User: The target is a DUF721 domain-containing protein from Thiomonas. Where does this nanobody sit on it?

Target: MRAINSHARNDRFSLLLHREAAGAVARDEALLVRAEAILRSWKQSNGINACRDWDEWLSLIARGPSVVVQVMVSEDEYATRLRQSSPFSVLVPPRKRWALLKEAKHEQGAA

Starting nanobody: QVQLVESGGGLVQAGDSLRLACAASGITGGTVIMGWFRQAPGKEREYIARISLSEGSTYYADSVKGRYTISRDNAKNTAYLQMNSLKPEDTANYYCAAFEVYPAGGREIYSDYWGQGTQVTVSS

The predicted pose of the binder on its target:
Amino acid sequence: MRAINSHARNDRFSLLLHREAAGAVARDEALLVRAEAILRSWKQSNGINACRDWDEWLSLIARGPSVVVQVMVSEDEYATRLRQSSPFSVLVPPRKRWALLKEAKHEQGAA
Amino acid sequence: QVQLVESGGGLVQAGDSLRLACAASGITGGTVIMGWFRQAPGKEREYIARISLSEGSTYYADSVKGRYTISRDNAKNTAYLQMNSLKPEDTANYYCAAFEVYPAGGREIYSDYWGQGTQVTVSS
């Protein structure tokens, strides 16, 4: 029997959420600028306690929308870690976020 | 209330330069990034450049990199877009936007503001 742990479920939900957000950013790159503003606000509010991954996201944003979208949807360990600190999850409306959470649960339950 | 006033658009010849300005008023002291977008008839809006008012970091789309320069004057809360070596394909309505994030009672408020646009027309 395969054990489903909360990290795998959270990682899957985060990936589905970022696939949705990546589509939105690709259609409207202004959302990338909003994400940058969010990251900079988080850094300012947290001072020396700021997350290092926020700087990594800022570095990716500085390279352009294509790089950001690619990382958002990547299944490698690097992207999986970065999604835990991502500014993009807030771009997905609550109703859509709820639907994606249900999808992640069904996929884990089916496996 | 944040208001954005764009200026500097007009009709120019290919190869000319033009400088756009976007003055922001009503900024509430939050984190602000200012950007420029453009839209030609029948095309999707294109993100072309942005600058962080607090840190001065910049980004340019490949279509304008090397020809456009974004800068800021924080005393005036103004972003400038210097456009050099203009081409007919740069003809578009140019929009300034400001992206503000500030805390309000334990939560962050995300506010995006857009100007009315300024037309840039580059004749061959």
């Amino acid at each position: 029997m395969r054990a489903i742990n909360s990290h795998a479920r959270n990682d899957r939900f985060s990936l589905l959420l970022h696939r949705e957000a990546a589509g939105a950013v690709a259609r409207d790159e202004a959302l990338l600028v909003r994400a940058e503003a969010i990251l900079r606000s988080w850094k300012q509010s947290n001072g020396i306690n700021a997350c290092r991954d926020w700087d990594e996201w800022l570095s990716l944003i500085a390279r352009g929308p294509s790089v950001v979208v690619q990382v958002m949807v990547s299944e490698d360990e690097y992207a999986t870690r970065l999604r835990q600190s991502s500014p993009f999850s807030v771009l997905v409306p609550p109703r859509k976020r709820w639907a994606l959470l249900k999808e992640a649960k069904h996929e884990q339950g089916a496996a | 209330q944040v208001q954005l006033v764009e200026s500097g658009g007009g009709l120019v010849q290919a190869g000319d330069s033009l400088r756009l300005a976007c003055a922001a008023s009503g900024i509430t002291g939050g984190t602000v990034i200012m950007g420029w977008f453009r839209q030609a008839p029948g095309k999707e809006r294109e993100y072309i450049a942005r600058i962080s008012l607090s840190e001065g970091s910049t980004y340019y789309a490949d279509s304008v990199k090397g020809r456009y320069t974004i800068s800021r004057d924080n005393a005036k809360n103004t972003a400038y877009l210097q456009m050099n070596s203009l081409k007919p394909e740069d003809t578009a309505n140019y929009y300034c936007a400001a992206f503000e994030v500030y805390p309000a009672g334990g939560r962050e408020i995300y506010s995006d503001y857009w100007g009315q646009g300024t037309q840039v027309t580059v004749s061959s």

Reply: It covers a mostly helical stretch around target E29 to S45, plus target G64 and P65. All structures and outcomes here are computed, with each effect coming from a comparison of predicted interfaces rather than a measurement. Numbering is sequential along each chain, not by an antibody scheme, and mutations always belong to the binder.

User: What happens with I33F, E55L, F99I and E108H?

Reply: The design ranks far worse than the start. Originally, I33 and F99 flank target V33, E55 forms a salt bridge with target R40, and E108 hydrogen-bonds to target S41 and W42. The mutant has no reliable placement, so changes in shape and charge cannot be separated.

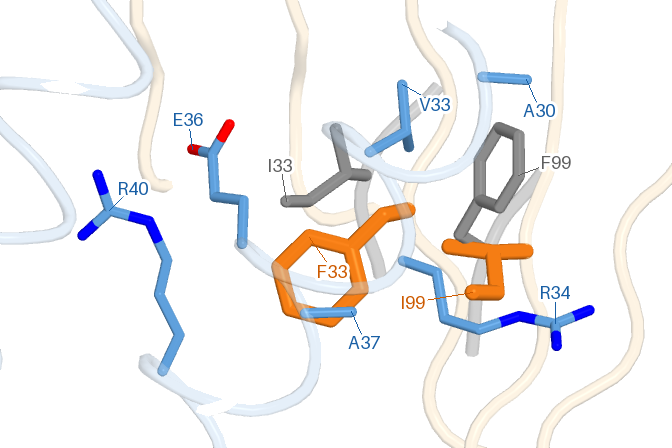
I33F and F99I near target V33, R34 and A37, with old side chains gray, new ones orange and target residues blue. Only one of the repeated predictions is pictured each time, with dashes for its possible hydrogen bonds; the text follows the consensus of the predictions, so the two can differ.

User: And T31W, I33Y, F99W and Y110A?

Reply: This also ranks far worse. Three side chains lying against the target helix grow, while the ring resting on target I38 disappears. Crowding is plausible, but the pose is too uncertain to show it.

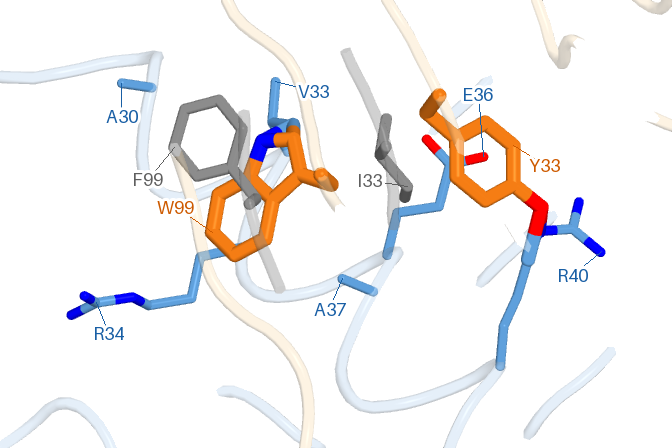
I33Y and F99W beside target A30, V33 and A37.

User: What about I33T with Y110V?

Reply: The pair ranks far worse, with no dependable pose. I33 covers target V33, E36 and A37, and threonine is smaller and more polar; valine has less reach toward target I38 than tyrosine. Either could cost nonpolar packing.

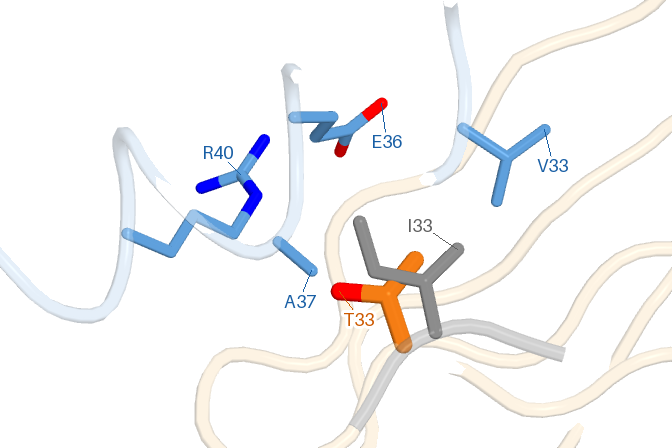
I33T beside target V33, E36 and A37.

User: How do T31L and E108D fare?

Reply: They rank better, and this design becomes the incumbent, the base for further mutations. In CDR1, T31 lies against target A37, R40 and S41; leucine makes no lasting contact, but neighbouring V32 settles onto target A37 and R40. In CDR3, the shorter D108 keeps the hydrogen bond to target W42 and drops the one to S41. Neither mutation can be credited alone.

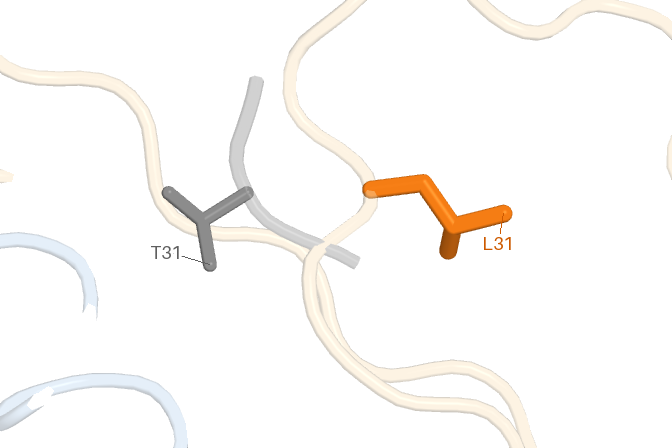
T31L, with the old binder laid onto the new pose.

User: What do R50Y and F99S do?

Reply: They rank far worse than the incumbent and leave the placement unresolved. Tyrosine cannot replace the salt bridge from R50 to target E36, and serine lacks the ring that covers target A30, V33 and R34. Both losses may matter.

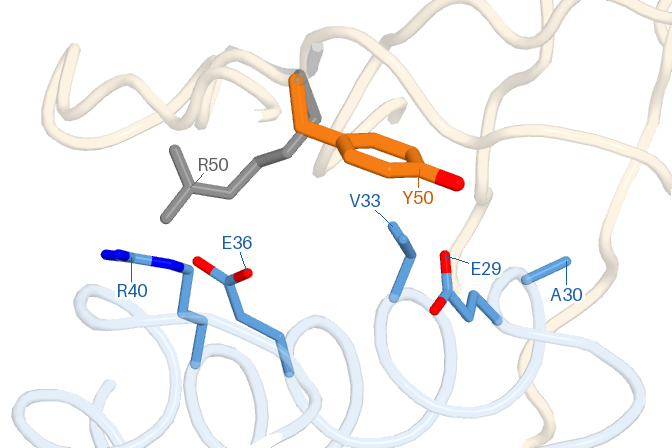
R50Y laid onto the earlier design's pose, near target V33, E36 and R40.

User: How about V32L, Y59L, D108S and D112G?

Reply: That combination ranks far worse. It alters side chains touching target A37, R40 and G64, and removes the carboxylates that meet target W42 and R34. Without a trustworthy pose, the cause stays open.

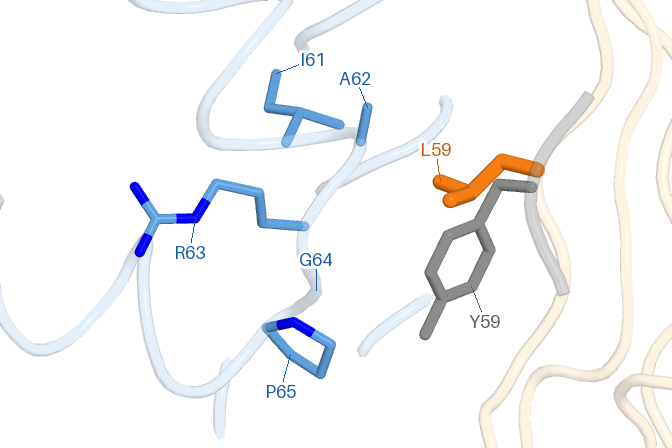
Y59L beside target G64 and P65.

User: And P103L with Y110L, both in CDR3?

Reply: The result ranks worse. P103 only grazes target S41 and S45, and leucine there finds no steady partner. Y110 rests on target I38 and V90, whereas L110 meets target R34 instead, and binder F99 loses target A30. The tyrosine's reach into that nonpolar patch may be what is missed.

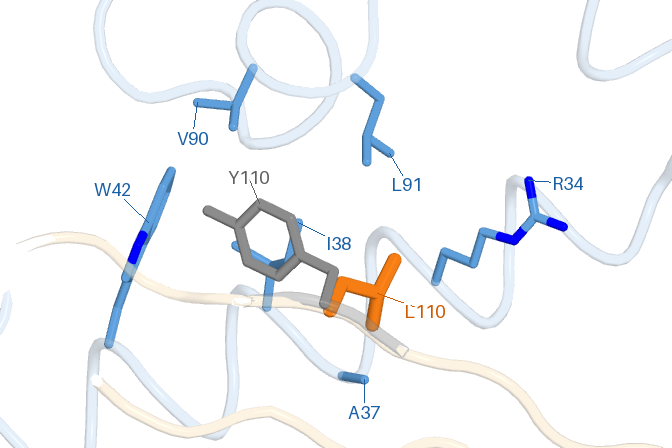
Y110L among target R34, I38 and V90.

User: What does S52A do alone?

Reply: It ranks better and joins the incumbent. This CDR2 position sits against target R40 before and after, so the contacts do not explain the gain. Perhaps a methyl suits the arginine's aliphatic stem better than a hydroxyl does.

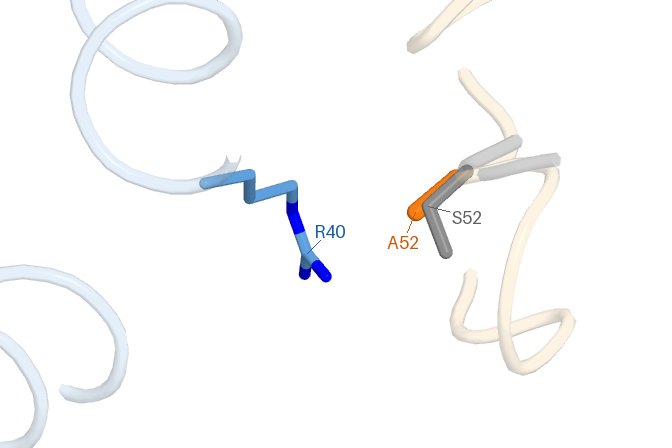
S52A beside target R40.

User: What comes of I33M, A52R, Y59F and F99G?

Reply: The design ranks far worse and adopts a different pose. M33 and G99 barely reach the helix their predecessors covered. R52 leaves target R40 for a salt bridge with target E29 and hydrogen bonds to the target backbone at I61 and A62, while F59 moves from target G64 to A30 and V33. These new contacts apparently do not compensate for the lost packing.

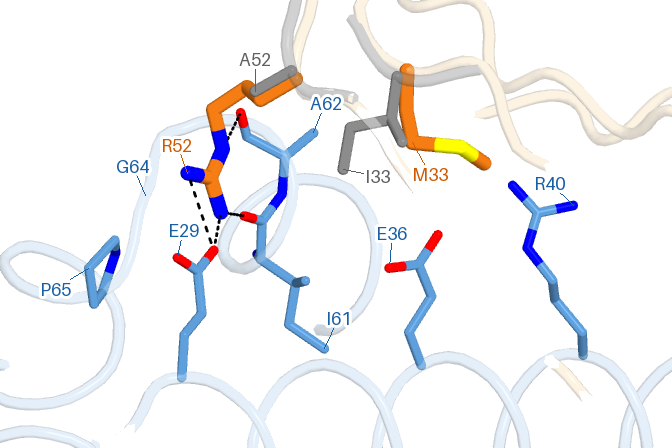
I33M and A52R near target E29, R40, I61 and A62, with the old binder laid onto the new pose.

User: And V32W, E55D, Y59F and D112N?

Reply: Together they rank worse. W32 extends its contacts to target S41 and Q44, D55 still pairs with target R40, and F59 stays on target G64. However, N112 loses the salt bridge to target R34, which gains a hydrogen bond to the binder's Y110 backbone, and binder I33 loses target R40. The missing charge pair is a reasonable suspect, though not isolated.

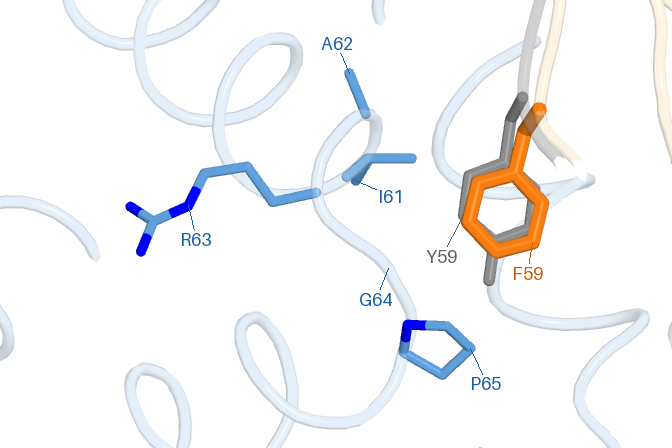
Y59F near target R63, G64 and P65.

User: What about E55R, F99W, V101F and P103V?

Reply: These rank far worse, and no clear pose emerges. E55R puts a positive charge where target R40 had an acidic partner. Larger aromatics may also overfill the places where F99 meets target V33 and R34, and V101 meets target A37, I38 and S41.

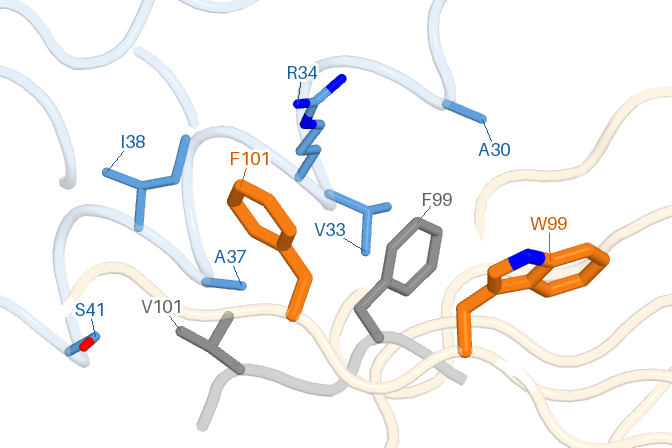
V101F and F99W along target V33, R34, A37 and I38.

User: How do L31T, S54R, E100Q and P103R compare?

Reply: This design ranks better, and all four carry forward. The restored T31 lies against target R40 and S41 and hydrogen-bonds to Q44. R54 only brushes target Q44, R103 skims target S41, W42 and S45, and position 100 still has no steady contact. Binder E55 and Y110 gain packing on target R40 and V90 respectively, while binder V32 loses its packing and I33 leaves target R40. The new hydrogen bond may help, but its share is unknown.

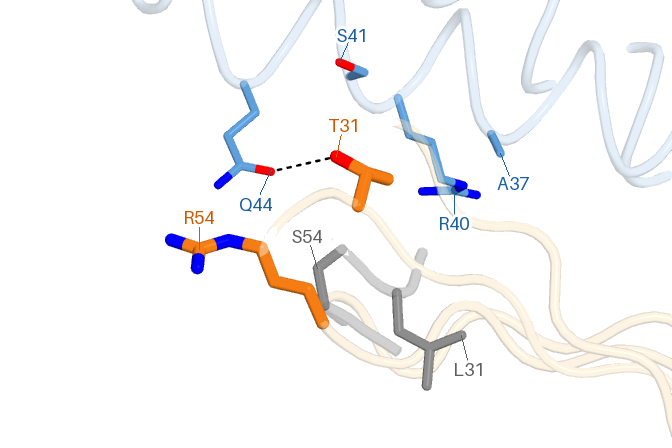
L31T and S54R near target R40, S41 and Q44, with the old binder laid onto the new pose.

User: What follows from A52Q and R103Y?

Reply: They rank far worse than the new incumbent. Q52 still touches target R40, while Y103 loses the arginine's light contacts. Binder Y110 gains target I38, but Y47 and Y59 come off target P65, and E55 packs less against target R40. The longer glutamine may push CDR2 out of place.

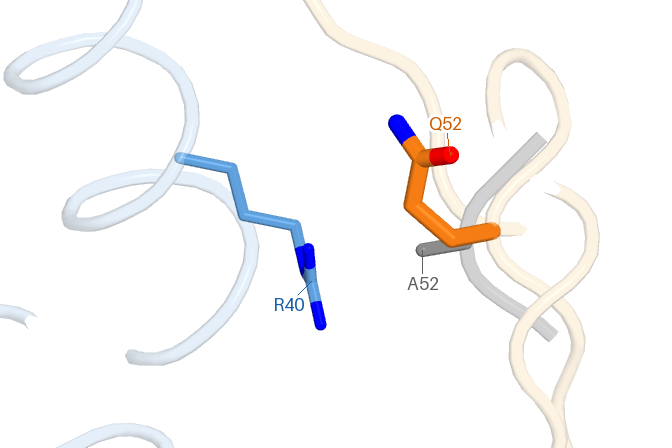
A52Q beside target R40.

User: And R50N by itself?

Reply: That single mutation ranks far worse. Asparagine touches target V33 and hydrogen-bonds to target E36, but the salt bridge there is gone. Binder E55 also loses its bridge to target R40, and Y47 loses target P65. Despite the like charge of target R40 nearby, the long, positive R50 seems to hold this arrangement together.

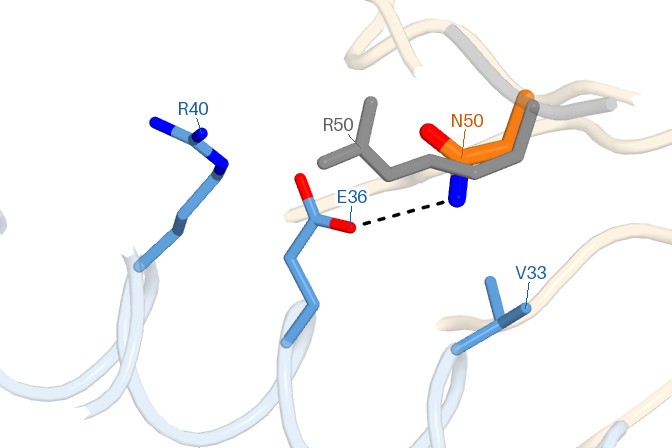
R50N with target V33, E36 and R40.

User: What about R103H?

Reply: It ranks about the same, so the incumbent keeps R103. Histidine still skims target S41 and S45, though no longer W42. Such a peripheral position appears not to need arginine specifically.

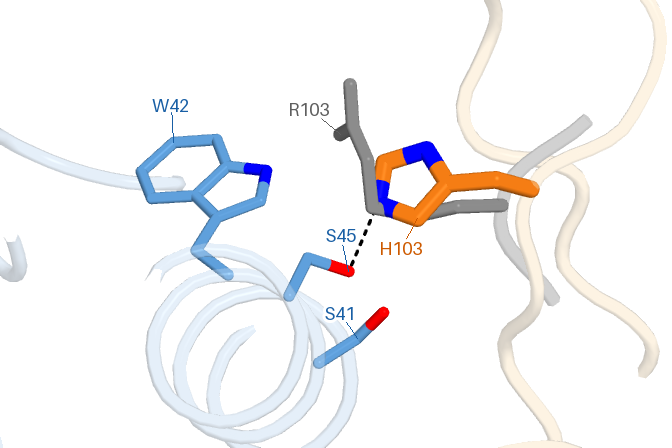
R103H near target S41, W42 and S45.

User: How do I33A, A52M, D108V and D112T fare?

Reply: The set ranks far worse. A33 hardly reaches target V33, V108 cannot hydrogen-bond to target W42, and T112 offers target R34 a hydrogen bond in place of a salt bridge. Binder T31 loses its contacts too. M52 spreads onto target E36 and some packing appears elsewhere, seemingly too little to offset the losses.

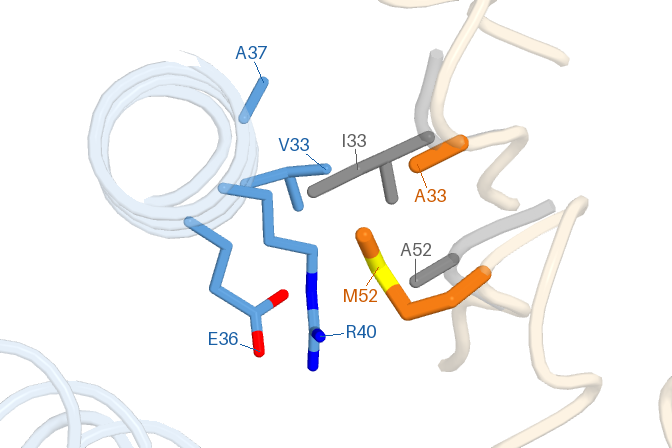
I33A and A52M beside target V33, E36 and R40.

User: And I33M, E55M, F99Y and D108F?

Reply: This ranks far worse, with no credible placement. The acidic partners of target R40 and W42 turn hydrophobic, and both side chains flanking target V33 change shape. Any of these could contribute.

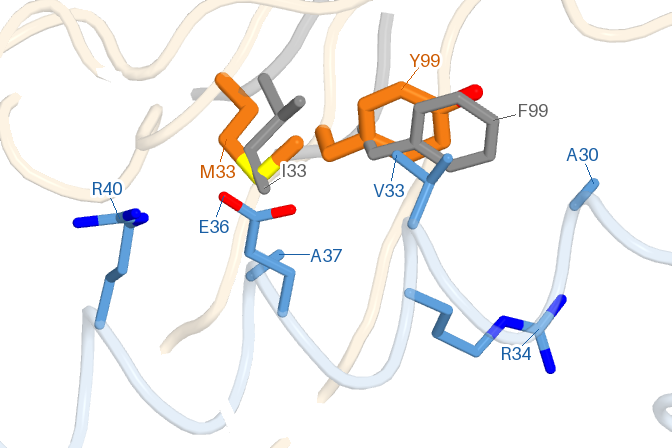
I33M and F99Y near target A30, V33 and A37.

User: Which design is best overall?

Reply: The incumbent carrying S52A, S54R, E100Q, P103R and E108D, with position 31 back to threonine. It ranks far better than the start and has a confidently predicted interface.

Final nanobody: QVQLVESGGGLVQAGDSLRLACAASGITGGTVIMGWFRQAPGKEREYIARIALREGSTYYADSVKGRYTISRDNAKNTAYLQMNSLKPEDTANYYCAAFQVYRAGGRDIYSDYWGQGTQVTVSS

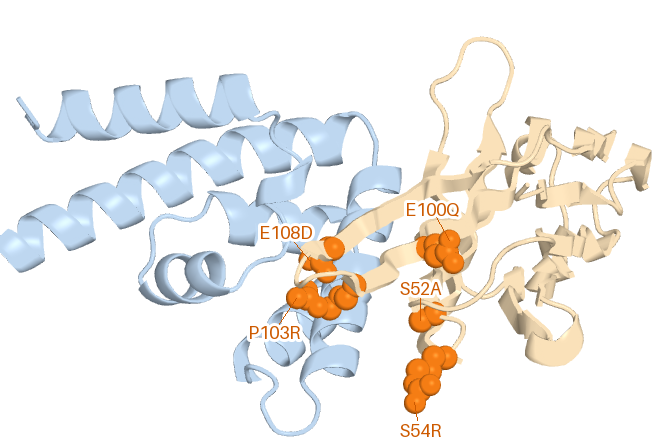
The whole final complex, with the target pale blue, the binder pale orange and side chains that differ from the start as orange spheres.

User: What does this target want from a binder?

Reply: The predictions favor close nonpolar packing along the helix, bordered by matched charges. Binder I33, F99 and V101 cover the face bearing target V33, A37 and I38, and Y110 reaches target R34 and V90. Framework F37 and W114 rest on target A30, while binder Y47 and Y59 meet target P65.

Among charges, arginine at binder 50 opposite target E36 has the clearest support. The best design also pairs binder E55, D112 and R45 with target R40, R34 and D28, and hydrogen-bonds binder T31, S57 and D108 to target Q44, R40 and W42, respectively. Alanine is favored at binder 52, while 103 accepts arginine or histidine.

The predictions disfavor replacing R50. They also argue against resizing binder 33 or 99, shrinking 110, putting a long side chain at 52 or removing the interface acids, though that evidence comes only from combined mutations.